The target is a SpoVG family protein from Rhizobiaceae.

Target sequence: MQITDFKTIDEPSGGHRAIAVFDLELTDECRLYGLRLLRMRDGRLLTFAPQSGYRRVASFATPLAERITRLALDQYEALTAYDRIRAA

Starting antibody Fv, with its heavy chain (HC) and light chain (LC) each numbered sequentially: VH: QVQLQQSGPRLVRPSQTLSLTCAISGDSVSSKDVAWSWIRQSPSRGLEWLGRTFYDSSWYNDYAVSVKSRITVNPDTSRNQFTLQLNSVTPEDTALYYCARGEPIDLSDQRPLDYWGQGTLVTVSS VL: QSALTQPASVSGSPGQSITISCTGTSSDIGYYAFVSWYQQHPDKAPKVLLYEVNIRSSGVSSRFSGSKSGNTASLTISGLQAEDQADYHCSSVGDDERSVFGGGTKLTVL

Every structure and binding outcome here is computed, and none has been measured.

## Round 1: HC D56F

Problem: Determine whether predicted binding rises after HC D56F.

Solution: No, it falls. In the parent, the best design so far, this CDR-H2 aspartate rests against target Gly53 and Tyr54 and hydrogen-bonds to the latter's backbone. The variant cannot be placed reliably, but a phenylalanine side chain cannot make that bond, which may explain the loss.

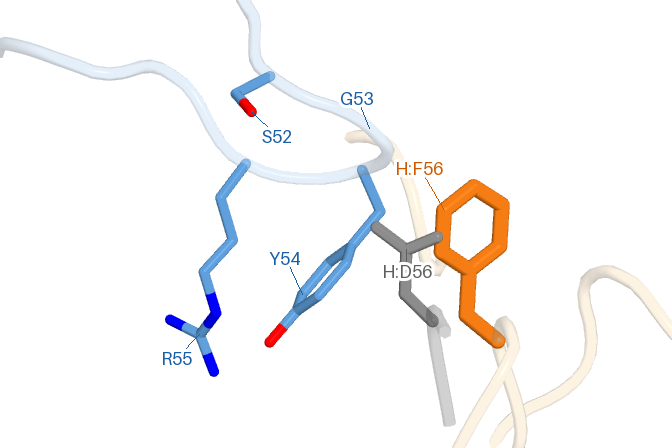
HC D56F, with the old side chain gray, the new one orange, and target Ser52, Gly53, Tyr54 and Arg55 blue. The close-ups each come from a single predicted structure, whose polar contacts are dashed; the text follows the consensus of the predictions, so the two can differ.

## Round 2: LC A33D

Problem: A quick check on LC A33D: gain, loss, or wash?

Solution: A predicted gain, so this becomes the parent. In CDR-L1, alanine's backbone hydrogen bond to target Arg44 gives way to an aspartate salt bridge, which plausibly outweighs repulsion from nearby target Asp42. Elsewhere, HC Ser108 gains a hydrogen bond to target Ser13, while HC Asp62 loses its salt bridge to target Arg55.

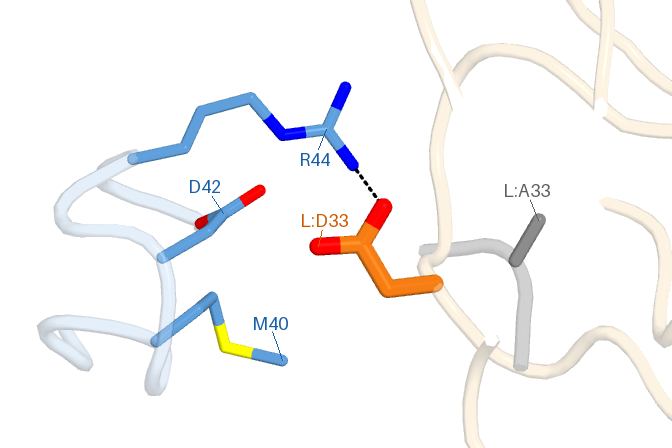
LC A33D near target Met40, Asp42 and Arg44, with the old binder laid onto the new pose.

## Round 3: HC D106Y

Problem: Does HC D106Y undermine what the parent already does well?

Solution: Yes, predicted binding drops sharply. The CDR-H3 aspartate lies against target Tyr54. A bulky ring may not fit there, though the variant's pose is too uncertain to tell.

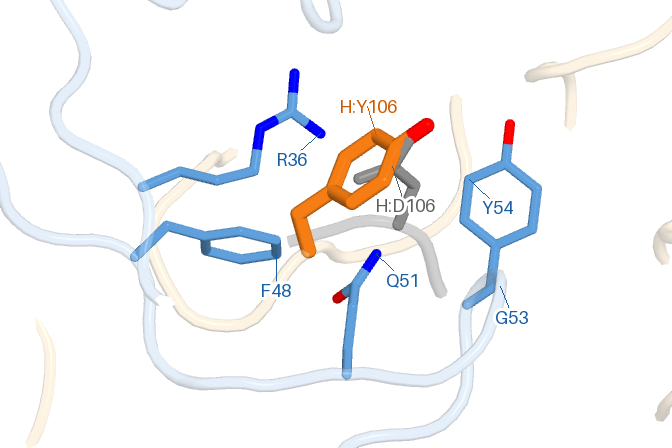
HC D106Y beside target Phe48, Gln51 and Tyr54.

## Round 4: HC D56S and S108G

Problem: Is binding enhanced by HC D56S with HC S108G?

Solution: Yes, it is predicted to be, and both changes carry forward. In CDR-H2, Ser56 hydrogen-bonds to the target backbone at Ser52 and Tyr54, where aspartate reached Tyr54 and Arg55. In CDR-H3, Gly108 trades serine's contacts with target Ser13 for a backbone hydrogen bond to target His16. Smaller residues may let both loops settle better, but neither change can be credited alone.

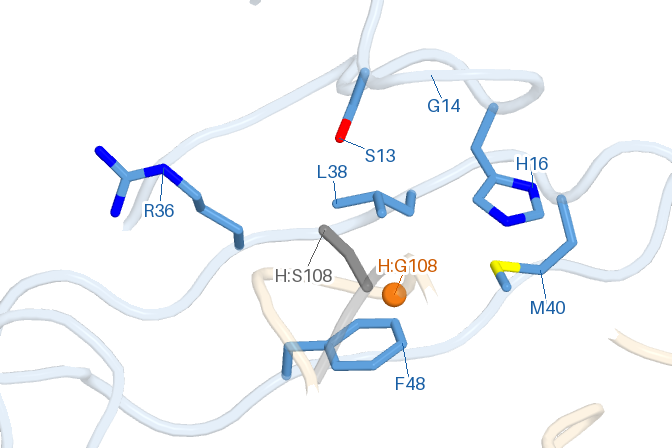
HC S108G near target Ser13, His16 and Phe48.

## Round 5: LC D33Y and E97Y

Problem: Would I regret ordering LC D33Y with LC E97Y?

Solution: Probably; predicted binding gets much worse. In CDR-L1, Tyr33 rests against target Arg44, and in CDR-L3, Tyr97 lies along target Arg55 and Arg56 while hydrogen-bonding to the target backbone. The salt bridges to target Arg44 and Arg56 are gone, which suggests that charge matters more than ring contact at one or both sites.

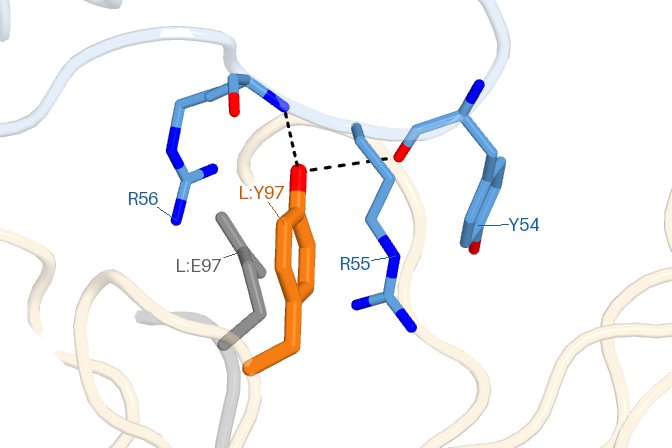
LC E97Y near target Tyr54, Arg55 and Arg56, with the old binder laid onto the new pose.

## Round 6: HC Y60I and G108D

Problem: What is the verdict on HC Y60I with HC G108D: a help, a hindrance, or neither?

Solution: A major hindrance to predicted binding. The parent sets CDR-H2 Tyr60 against target Arg55 and bonds the HC Gly108 backbone to target His16. No dependable pose emerges for the variant, so the lost ring and crowding in CDR-H3 remain only possible causes.

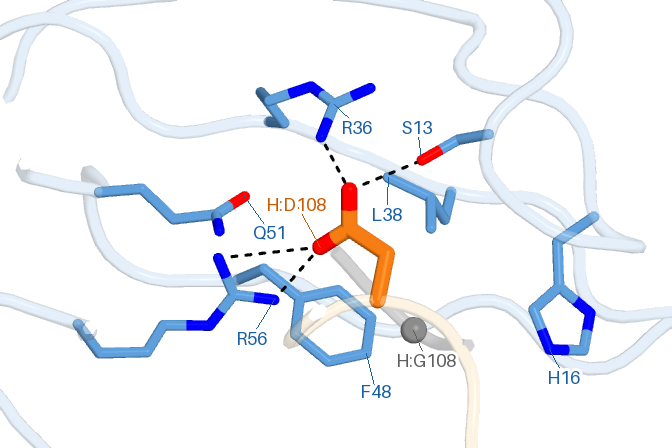
HC G108D near target His16, Arg36 and Phe48.

## Round 7: LC Y31I and D33R

Problem: Determine whether predicted binding rises after LC Y31I with LC D33R.

Solution: No, it falls steeply. In the parent's CDR-L1, Tyr31 nestles against target Leu46 and the helix bearing Thr62, Ala65 and Glu66, while LC Asp33 pairs with target Arg44. The new contacts are uncertain, but isoleucine probably covers less surface, and arginine would be expected to repel target Arg44.

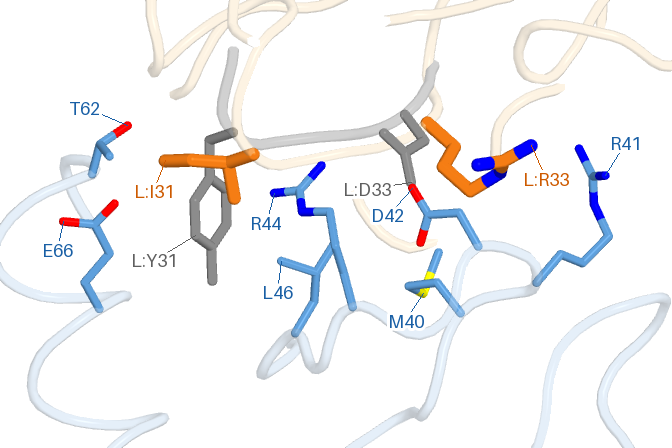
LC Y31I and D33R laid onto the parent's pose, near target Arg44, Leu46 and Thr62.

## Round 8: HC D33Y and D106N

Problem: A quick check on HC D33Y with HC D106N: gain, loss, or wash?

Solution: A large predicted loss. Both aspartates touch target Tyr54, with CDR-H1 Asp33 also hydrogen-bonding to it. Added bulk or lost negative charge could be responsible, but the variant has no trustworthy pose to show which.

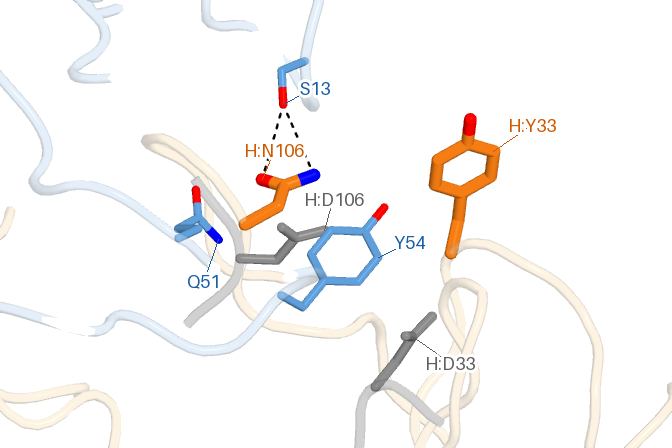
HC D106N and D33Y with target Ser13, Gln51 and Tyr54.

## Round 9: HC I105G

Problem: Does HC I105G undermine the parent's predicted binding?

Solution: No, it builds on it and becomes the parent. This CDR-H3 isoleucine only grazes target Gln51, Tyr54 and Arg56, and glycine merely brushes Tyr54. Nearby, HC Leu107 gains packing against target Phe48 and swaps a backbone hydrogen bond to target Ser13 for one to Arg56, while HC Pro104 loses its packing on target Tyr54. The benefit seems indirect, with glycine perhaps freeing the loop to seat the leucine.

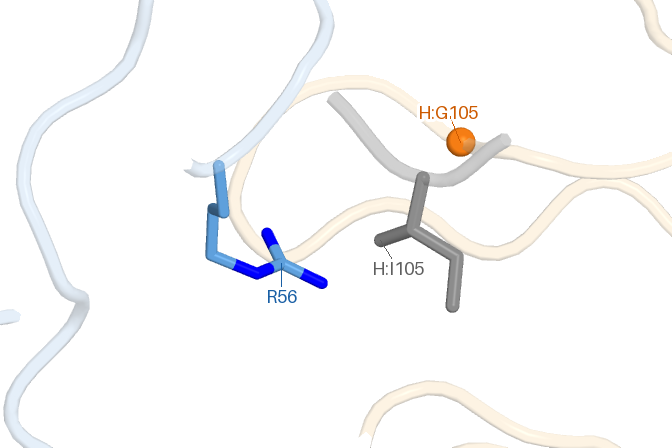
HC I105G near target Arg56.

## Round 10: HC G108S and D109P

Problem: Is binding enhanced by HC G108S with HC D109P?

Solution: No, predicted binding is greatly diminished. In the parent, HC Gly108 bonds through its backbone to target His16, and HC Asp109 skims target Ser13 through His16. The variant's placement is unclear, but losing glycine and adding proline could both restrict the shape of CDR-H3.

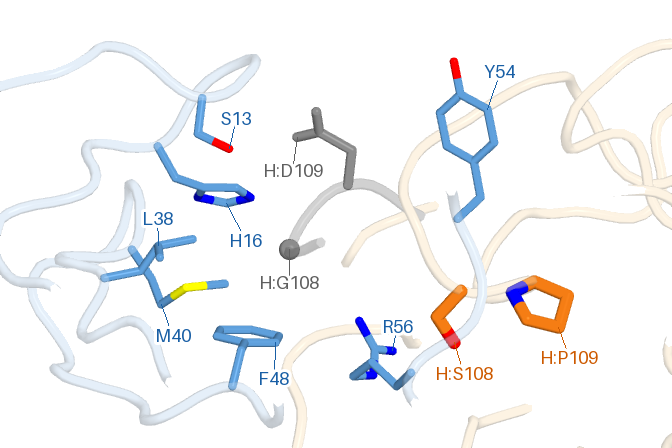
HC G108S and D109P laid onto the parent's pose, near target Ser13, His16 and Phe48.

## Round 11: HC D106E and G108Q

Problem: Is HC D106E with HC G108Q something I'd regret ordering?

Solution: Probably; computed binding is far worse. HC Glu106 touches target Gly14, giving up aspartate's hydrogen bond to target Gln51 and packing on Tyr54. HC Gln108 keeps the bond to target His16 and reaches Leu38 and Gln51, but HC Leu107 loses its packing on target Arg36 and Phe48. The longer side chains may displace the leucine between them.

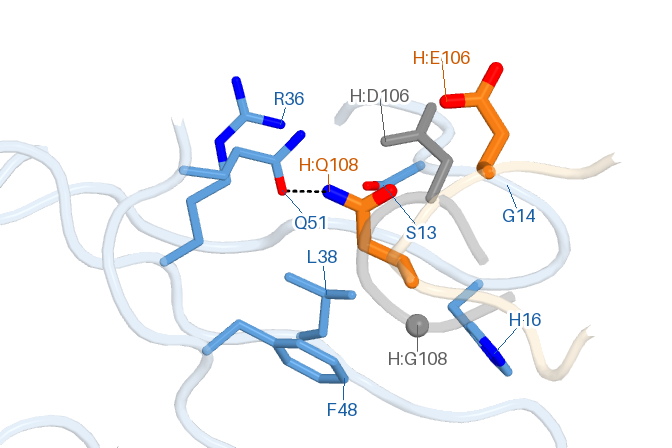
HC G108Q and D106E among target Gly14, His16, Leu38 and Gln51.

## Round 12: HC D33Y and L107F

Problem: Is HC D33Y with HC L107F a help, a hindrance, or neither?

Solution: A severe hindrance, by prediction. HC Tyr33 keeps aspartate's contact with target Tyr54 and adds a hydrogen bond. HC Phe107 still meets target Arg36, Phe48 and Gln51 but loses Leu38, and its backbone bonds to target Ser13 instead of Gln51 and Arg56. The ring may fit leucine's site poorly, though either change could carry the cost.

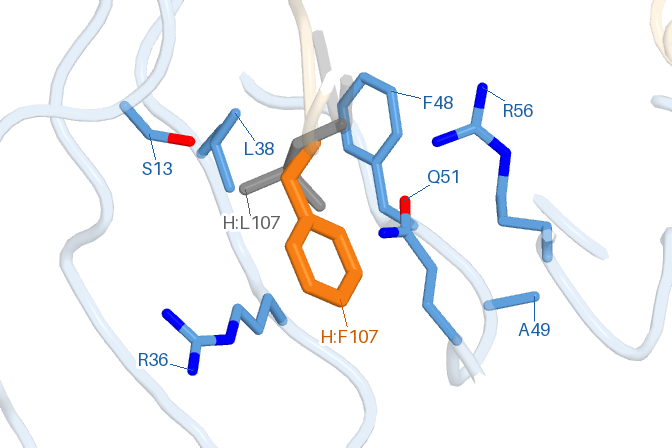
HC L107F among target Arg36, Leu38, Phe48 and Gln51.

## Round 13: HC L107V and LC D96N

Problem: Determine whether predicted binding rises after HC L107V with LC D96N.

Solution: No, it falls. Valine retains target Leu38, Phe48 and Gln51, but loses Arg36 and the backbone bonds to Gln51 and Arg56. HC Asp106 also loses its bond to target Gln51. In CDR-L3, residue 96 hardly reaches target Ser59 in either form, so valine's shorter reach is the likelier, though unproven, cause.

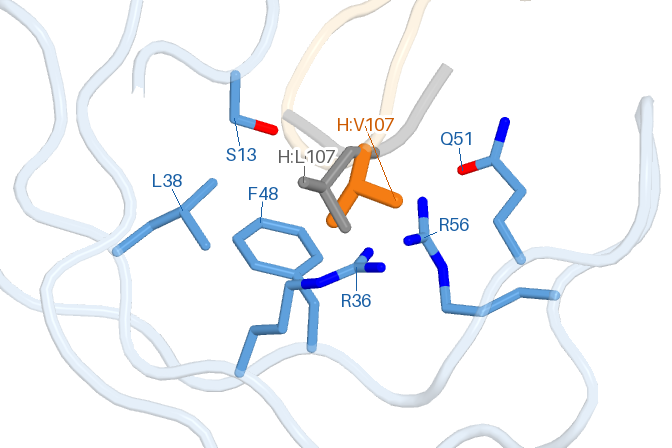
HC L107V with target Arg36, Leu38, Phe48 and Gln51.

## Round 14: LC G30S

Problem: A quick check on LC G30S: gain, loss, or wash?

Solution: A heavy predicted loss. The backbone of this CDR-L1 glycine hydrogen-bonds to target Arg44, whereas serine only brushes target Thr62. Heavy-chain hydrogen bonds to target Gln51 and Ser52 also disappear. Glycine may permit a turn that helps position the whole binder.

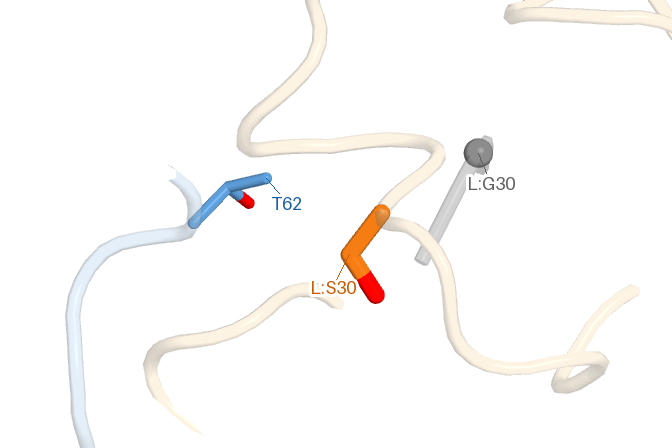
LC G30S beside target Thr62.

## Round 15: HC G108S and LC S99G

Problem: Does HC G108S with LC S99G undermine what the parent does well?

Solution: Yes, predicted binding suffers badly. HC Ser108 keeps the backbone bond to target His16 and adds contacts with target Ser13 and Phe48, but HC Asp106 loses its hold on target Gln51 and Tyr54. In CDR-L3, residue 99 has no lasting target contact either way. Serine may shift CDR-H3 unfavorably, though an indirect LC effect remains possible.

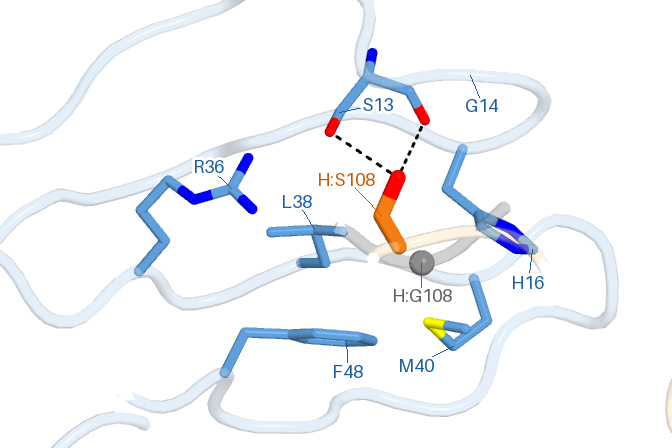
HC G108S near target Ser13, His16 and Phe48.

## The best design

The best design comes from round 9 and carries HC D56S, HC I105G, HC S108G and LC A33D. It is predicted to bind far better than the start, with moderate confidence in its modelled interface.

Final sequence: VH: QVQLQQSGPRLVRPSQTLSLTCAISGDSVSSKDVAWSWIRQSPSRGLEWLGRTFYSSSWYNDYAVSVKSRITVNPDTSRNQFTLQLNSVTPEDTALYYCARGEPGDLGDQRPLDYWGQGTLVTVSS VL: QSALTQPASVSGSPGQSITISCTGTSSDIGYYDFVSWYQQHPDKAPKVLLYEVNIRSSGVSSRFSGSKSGNTASLTISGLQAEDQADYHCSSVGDDERSVFGGGTKLTVL

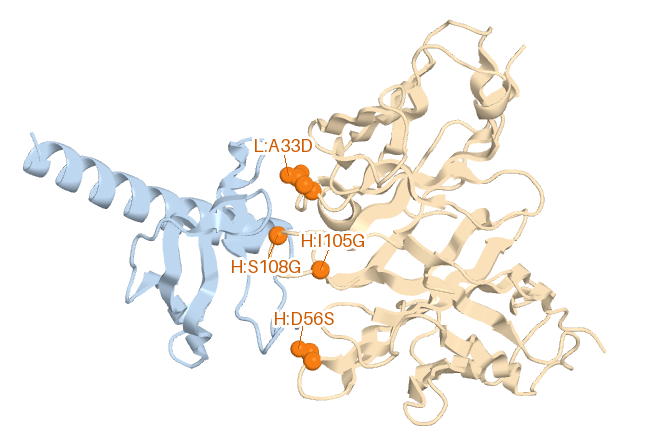
The whole final complex, with the target pale blue, the binder pale orange and side chains that differ from the start as orange spheres.

## What this target wants

The predictions favor a CDR-H3 with leucine at HC 107, seated against target Arg36, Leu38, Phe48 and Gln51, and aspartate at HC 106, meeting target Gln51 and Tyr54. Glycine is favored at HC 105. Glycine at HC 108 and a small hydrogen-bonding serine at HC 56 also look suitable, although they improve the design only as a tested pair. Aromatic HC Phe54 and Tyr60 lie against target Arg55.

On the light chain, the predictions favor acidic side chains facing arginines: LC Asp33, Glu52 and Glu97 pair with target Arg44, Arg41 and Arg56 respectively, though only the first is tested alone. LC Gly30 supplies a backbone bond to target Arg44, and LC Tyr31 spreads its ring against the target helix.

The predictions argue against large rings at HC 56 or 106 and against serine at LC 30. Paired changes also caution against trading the LC salt bridges for ring contacts, resizing HC Leu107, or adding a side chain at HC 108, where new local contacts can come with losses next door.